Sequential substitutions in a nanobody against the phenylacetic acid degradation protein PaaD

Target, PaaD from Prevotellaceae: MMDTLTYFQSDRFINHIDARLVEAHEGYAKAVMTVAEHHLNGYGVCQGGALFTLADLAFAAAVNSHGISTLTTNASITYVKSARLGDRLTAEGHEVVNHHKMPFAEVRVCNQHQELLAVFTASGYRKEKHGERKG
Starting nanobody, with residues numbered sequentially along the chain: QVQLQESGGGLVQAGGSLRLSCAASGRTFSTTAMGWFRQAPGTEREFVAAILTLLGITYYADSVKGRFTISIDKAKNTVYLQMNSLKPEDTAVYYCAAIDRSRRGRPWAYWGQGTQVTVSS

The predicted pose of the binder on its target:
């Protein structure tokens, strides 16, 4: 669990958008981001891609919480409400299916008022446990 | 804070059908997903089916695909499991479960007491 938080702290892209992982437990993760000027699209609201990236961070942490490296194989996001400058966003990921090879999880992105902004779903593929060299 | 009550279990002959219900009650239900698990004697509890409550996306264990259907009535806070073409290996205690958005731990945090399904040959 500590390894999951430490691992994502070194993610250059996540750090570039000022998102951070704040909790990671077995099958659960929480990531946060405050909407700043550099997140805004041409209409003055948070870019959908920033919401996607925040949700993807929570997804990746949740499915990687079991100590088995997991790659994302597909993802989908539904945008429900815009996020605005200054909003404090929380993405919470919950692993719905803890399959030994193909986990599935949902992430909900909410603002500081607990209003739903986006729903993200994704599947992963679990690699074999490290202990074997790959050529 | 969330209470789950299963019903609809029973004895059925192989090839038959059964419909399980799970009513959720308590404070306003803010779930990510509801689902069904099952456990036969001497085995670990296994995933059967889940439904994501907002978008209605469903997921099934391979062993039940094409035979079981999960659905939800949001107005009644009730999830259903329609079980068709039942086989003796489907015999188990079936548990309703829920993922609550507010819980920071294992996702499936709420469980019902279980309902017995017995499929005779």

Every statement about binding below rests on a computer prediction of how well the two proteins fit together; the structures were modelled as well, and nothing was measured.

The first mutant was built on the starting nanobody, which served as the first incumbent, the best design so far. It carried T to K at position 31, in CDR1 of the binder. T31 had no steady contact with the target. Binding after this swap was predicted to be about the same, so the incumbent stayed as it was. K31 found no steady partner either. A side chain that meets nothing on the target, even a charged one, probably has little to add or to spoil.

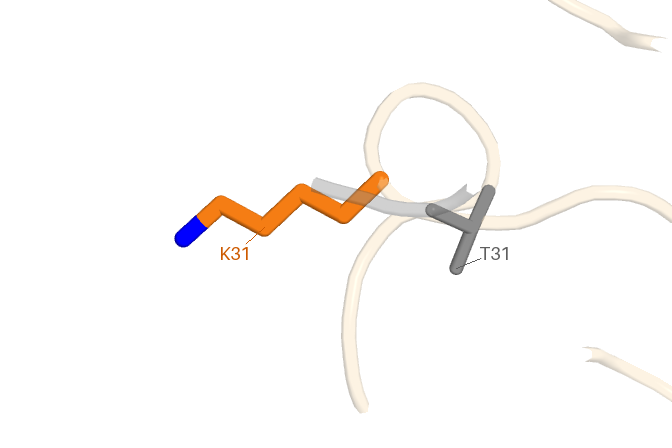
The T to K swap at position 31, with the old side chain in gray and the new one in orange; no target residue is close enough to be drawn in blue. Only one of the repeated predictions is pictured each time, with dashes for its possible hydrogen bonds; only those that persist from model to model count as bonds in the text.

The next mutant combined T to S at position 32, in CDR1, with R to H at position 101, in CDR3. T32 made only slight contact with the target's E106 and R108. R101 lay against R108, placing two positive charges close together. Were the binder to take on both swaps, the predicted result would be a large improvement in binding, and the pair entered the incumbent. In the model, S32 and H101 both rested against R108. A likely reason is relief of the repulsion between like charges, since histidine is mostly neutral near neutral pH, but the two swaps were not tested apart.

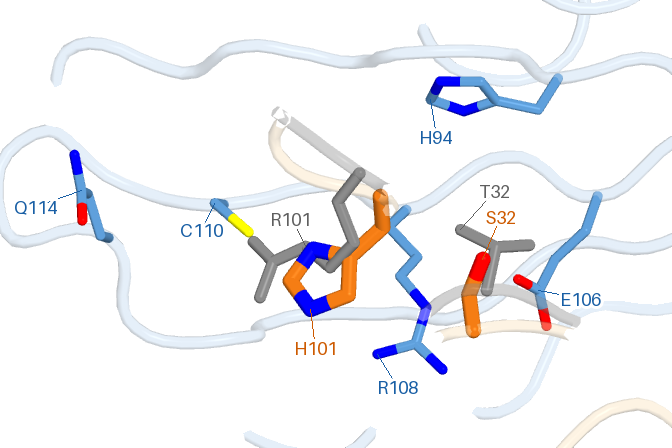
The swaps R to H at position 101 and T to S at position 32, drawn with target residues H94, E106, R108, C110 and Q114.

F to S at position 29, in CDR1, was then paired with L to G at position 52, in CDR2. F29 had no steady target contact, whereas L52 sat against V96, F104 and E106 of the target. In silico, the double mutant's affinity declined greatly relative to the incumbent, which was kept. The model gave no reliable placement for this variant, so its new contacts cannot be read. Glycine has no side chain with which to replace leucine's greasy contacts, which may explain the loss, though the pair alone cannot settle which swap was to blame.

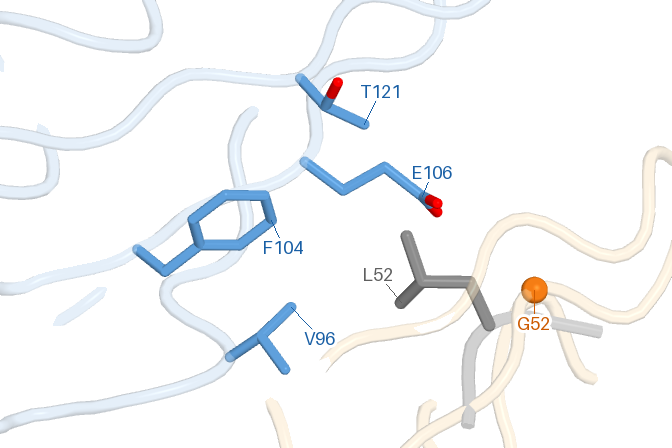
The L to G swap at position 52, drawn with target residues V96, F104, E106 and T121.

A single swap followed: Y to Q at position 59, in CDR2. Y59 lay against the target's V97 and F104. Binding after this swap was predicted to be stronger, by a plain margin, and Q59 joined the incumbent. Glutamine kept contact with the same two residues, so the contacts do not explain the gain. They show only that a smaller, uncharged polar side chain could occupy this place without the aromatic ring.

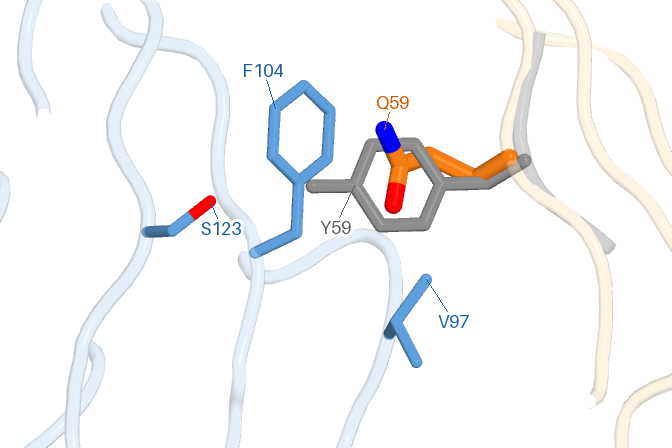
The Y to Q swap at position 59, drawn with target residues V97, F104 and S123.

Two neighbors in CDR3 changed together in the next mutant: R to V at position 103 and R to T at position 104. The backbone of R103 hydrogen-bonded to the target's H94, while the side chain of R104 formed a salt bridge with E23 and lay against Y28. Were the binder to take on this pair, the predicted result would be essentially no change in binding, and the incumbent stood. V103 kept its backbone hydrogen bond, and T104 still touched Y28 but could not form the salt bridge. A second salt bridge, between the binder's R106 and the target's E26, also disappeared. The unchanged prediction suggests that these charge pairs added little on balance.

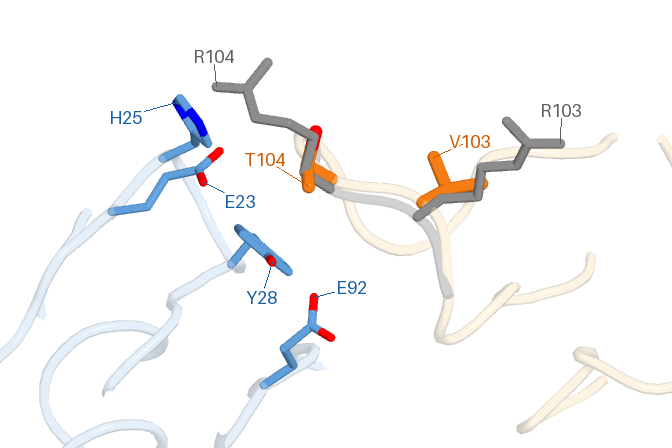
The swaps R to T at position 104 and R to V at position 103, drawn with target residues E23, H25, Y28 and E92.

R to T at position 104 was next joined to I to V at position 57, in CDR2. I57 made only light contact with the target's F104 and T121; R104 held its salt bridge with E23 and its contact with Y28. In silico, the double mutant's affinity declined relative to the incumbent, and neither swap was kept. V57 lost its touch on T121, T104 again met Y28, and the binder's L52 gave up its contact with V96. Valine is slightly smaller than isoleucine, so a little greasy contact may have been lost, but the share of each swap remains open.

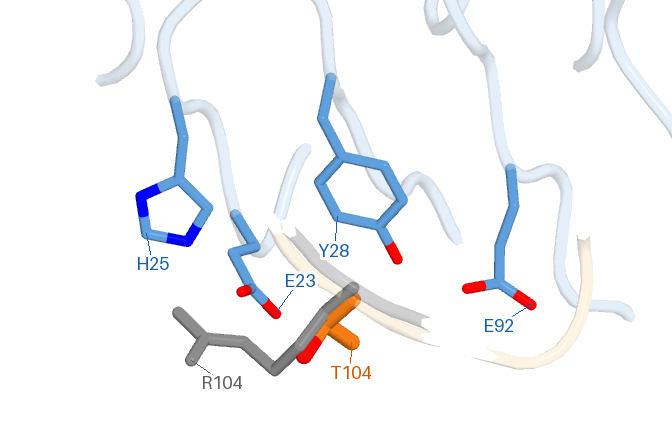
The R to T swap at position 104, drawn with target residues E23, H25, Y28 and E92.

The following mutant paired the same R to T at position 104 with L to I at position 55, in CDR2. L55 grazed the target's T78, and R104 bridged to E23 beside Y28. Binding after these swaps was predicted to be much weaker, and the incumbent was retained. With no trustworthy pose for the variant, its contacts offer no explanation. Leucine and isoleucine are equally greasy and differ mainly in shape, so shape at position 55 may matter, but this is a tentative reading of a double swap.

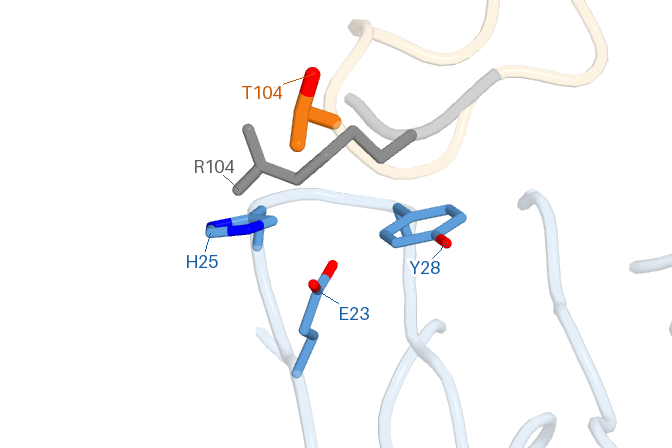
The R to T swap at position 104, drawn with target residues E23, H25 and Y28.

Another double mutant set R to T at position 104 beside F to S at position 29. F29 still had no steady target contact, and R104 still paired with E23 and touched Y28. Were the binder to take on both, the predicted result would be a plain improvement in binding, and both swaps were carried forward. S29 met nothing steady on the target, and T104 kept its contact with Y28. The contacts therefore do not account for the gain, and it cannot be assigned to either swap. The result does suggest that the salt bridge to E23 was dispensable in this setting, and it makes serine at position 29 an unlikely cause of the earlier collapse alongside L to G at position 52.

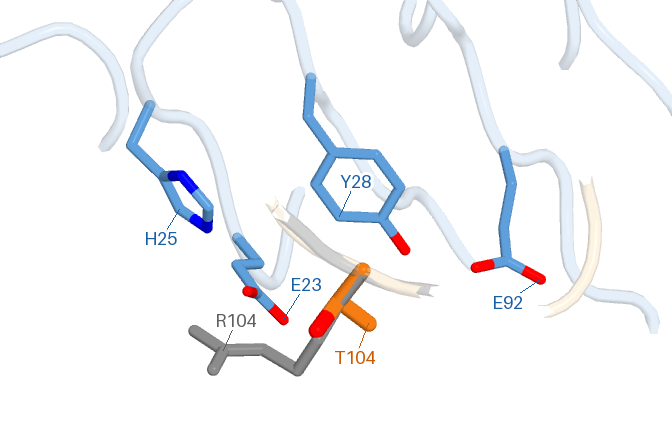
The R to T swap at position 104, drawn in the mutant that also carried F to S at position 29, with target residues E23, H25, Y28 and E92.

CDR3 was changed at two places in the next mutant: I to Q at position 99 and G to Y at position 105. I99 lay against the target's H94 and V96, and G105 made slight contact with H25 and Y28. In silico, this mutant's affinity fell far below that of the incumbent, which did not change. The variant had no dependable modelled pose. Polar glutamine is a poor match for greasy V96, and tyrosine is far bulkier than glycine; either could have contributed.

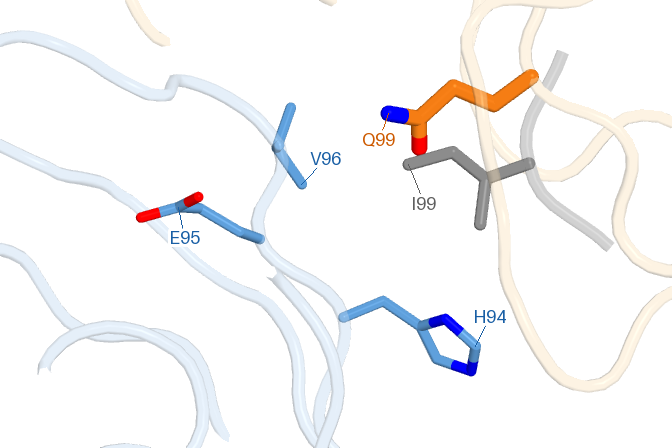
The I to Q swap at position 99, drawn with target residues H94, E95 and V96.

L to Y at position 54, in CDR2, was tried alone. In the incumbent, L54 rested against the target's V119. Binding after this swap was predicted to be much weaker, and L54 was kept. Yet Y54 touched V80 and L116 as well as V119, while the binder's S32 gained contact with R108 and L55 with V119. The contacts do not explain the loss. Tyrosine's larger size may have carried a cost that a list of neighbors does not show.

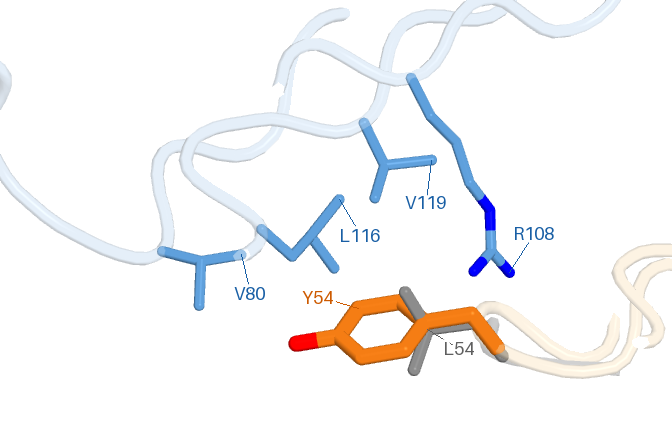
The L to Y swap at position 54, drawn with target residues V80, R108, L116 and V119.

Position 99 was then changed by itself, from I to T. I99 held its place against H94 and V96 of the target. Were the binder to take on this swap, the predicted result would be a large loss of binding, and the incumbent remained. No pose was reliable enough to show what T99 touched. Threonine is smaller and more polar than isoleucine, so it probably offers less to V96.

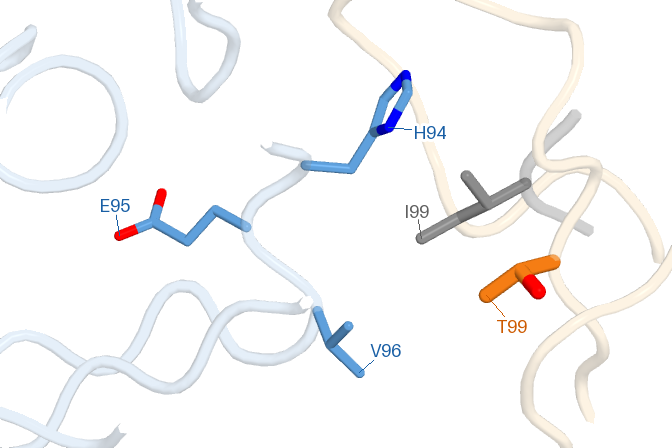
The I to T swap at position 99, drawn with target residues H94, E95 and V96.

The next pair, also in CDR3, was D to T at position 100 and P to Y at position 107. D100 only brushed the target's H94, whereas P107 sat against G27, H94 and E95. In silico, the double mutant's affinity declined greatly relative to the incumbent, and neither swap was adopted. The modelled placement was too uncertain to interpret. Tyrosine's bulk may not suit the place held by compact proline, though the loss of negatively charged D100 could also have played a part.

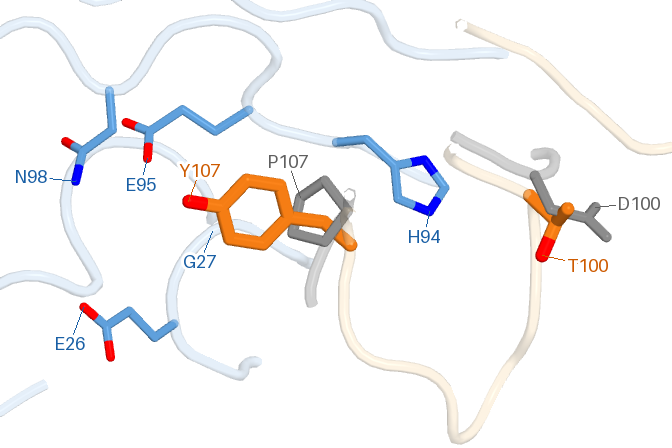
The swaps P to Y at position 107 and D to T at position 100, drawn with target residues E26, G27, H94, E95 and N98.

Two greasy residues were exchanged for other greasy ones in the following mutant: I to L at position 99 and P to V at position 107. As before, I99 touched H94 and V96, and P107 touched G27, H94 and E95. Binding after these swaps was predicted to be much weaker, and the incumbent held. L99 preserved both of its contacts, but V107 kept only G27. The reduced contact at position 107 may be the cause, although an effect of the new shape at position 99 cannot be excluded.

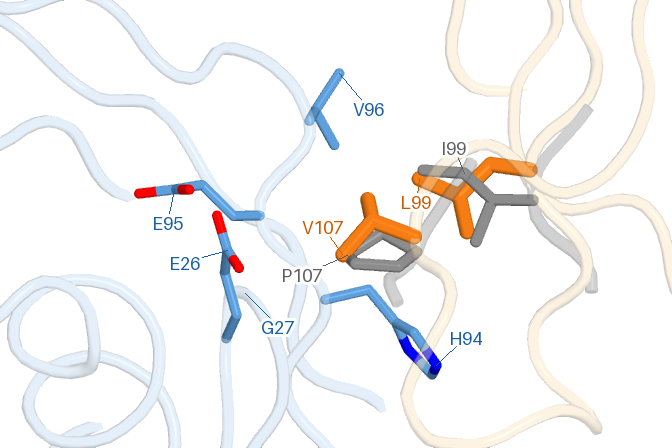
The swaps P to V at position 107 and I to L at position 99, drawn with target residues E26, G27, H94, E95 and V96.

L to D at position 52, in CDR2, was tested without a partner. L52 lay against V96, F104 and E106 of the target. Were the binder to take on this swap, the predicted result would be a large loss of binding, and L52 stayed. The variant's own pose was not dependable. A negative charge is a likely misfit here, being poorly matched to greasy V96 and F104 and repelled by the like charge of E106.

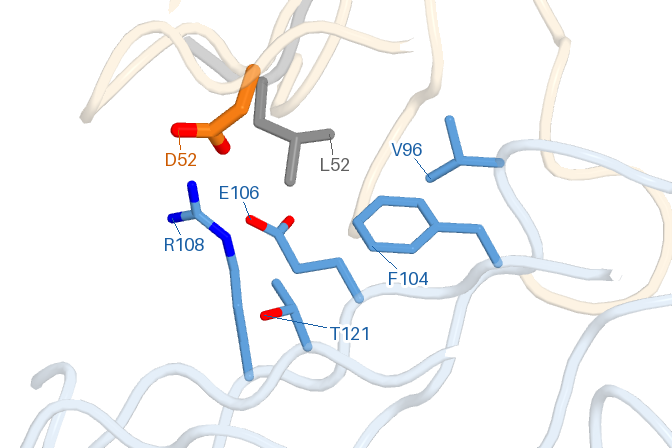
The L to D swap at position 52, with the variant laid onto the earlier design's pose, drawn with target residues V96, F104, E106, R108 and T121.

Position 99 changed once more, this time from I to S and again alone. The residue replaced was the same I99, in contact with the target's H94 and V96. In silico, the mutant's affinity was far below the incumbent's, and I99 was retained. The contacts of S99 could not be read with confidence. Serine is small and polar, so it probably could not replace isoleucine's greasy surface against V96.

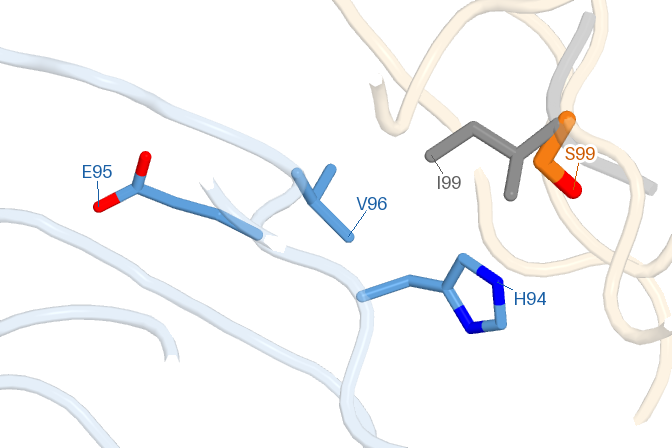
The I to S swap at position 99, with the variant laid onto the earlier design's pose, drawn with target residues H94, E95 and V96.

P to S at position 107, in CDR3, came next as a single swap. P107 was in contact with G27, H94 and E95 of the target. Binding after this swap was predicted to be weaker, by a plain margin, and the proline remained. The side chain of S107 hydrogen-bonded to the backbone of G27 and E95 and still touched H94. These polar bonds apparently did not make up for the loss of proline's greasy, rigid ring.

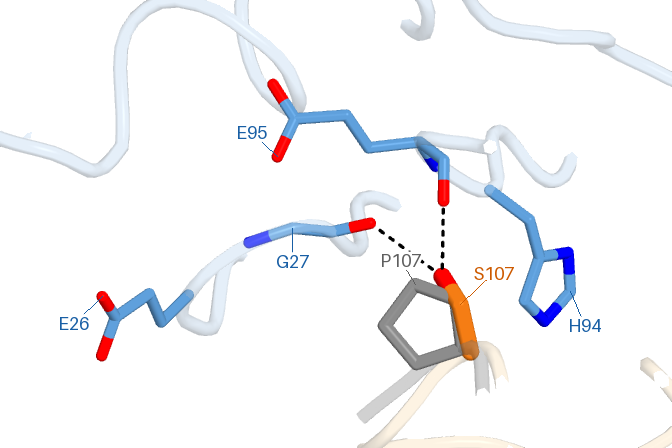
The P to S swap at position 107, drawn with target residues E26, G27, H94 and E95.

Another mutant joined A to G at position 50, in CDR2, to G to T at position 105, in CDR3. A50 made slight contact with the target's V96, and G105 with H25 and Y28. Were the binder to take on both swaps, the predicted result would be a large loss of binding, and the incumbent was unchanged. G50 had no steady contact, while T105 lightly touched Y28 and H94. The small shift in contacts does not explain so large a drop. Both glycine's added flexibility at position 50 and the extra bulk at position 105 are possible causes.

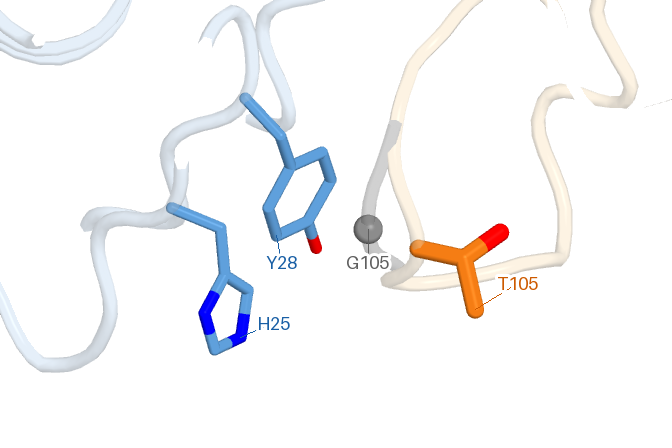
The G to T swap at position 105, drawn with target residues H25 and Y28.

The overall best design was therefore the incumbent formed by F to S at position 29 and R to T at position 104, on top of the earlier T to S at position 32, R to H at position 101 and Y to Q at position 59. It was predicted to bind far better than the starting nanobody.

Best design: QVQLQESGGGLVQAGGSLRLSCAASGRTSSTSAMGWFRQAPGTEREFVAAILTLLGITQYADSVKGRFTISIDKAKNTVYLQMNSLKPEDTAVYYCAAIDHSRTGRPWAYWGQGTQVTVSS

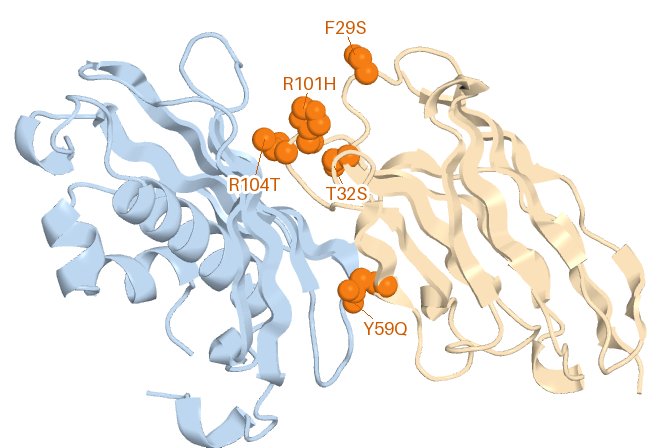
The whole final complex, with the target in pale blue, the binder in pale orange, and the side chains that differ from the start shown as orange spheres.

Taken together, the predictions favor a greasy core on the binder facing V96, V97 and F104 of the target. Position 99 calls for isoleucine: threonine and serine each lost alone, and glutamine and leucine lost in pairs. Position 52 calls for leucine, since aspartate alone was heavily penalized and glycine fared badly in a pair. Leucine is also favored at position 54, where tyrosine lost despite touching more of the target. F47 against V97 and W108 against V96 appear to complete this core, but neither was varied.

Proline is the favored residue at position 107, beside G27, H94 and E95. Serine alone was predicted to be worse, and the pairs containing tyrosine or valine much worse. The small residues A50 and G105, and L55, are best left alone, although they were changed only in pairs.

Around the core, the predictions favor neutral, modest side chains. Glutamine suits position 59, and histidine near R108 looks preferable to arginine, with the caution that it arrived together with serine at position 32. Threonine is acceptable at position 104, so a salt bridge to E23 does not appear essential. The main things to avoid are polar or charged replacements in the greasy core, positive charge crowding R108, and the assumption that a longer list of contacts must bring a better prediction.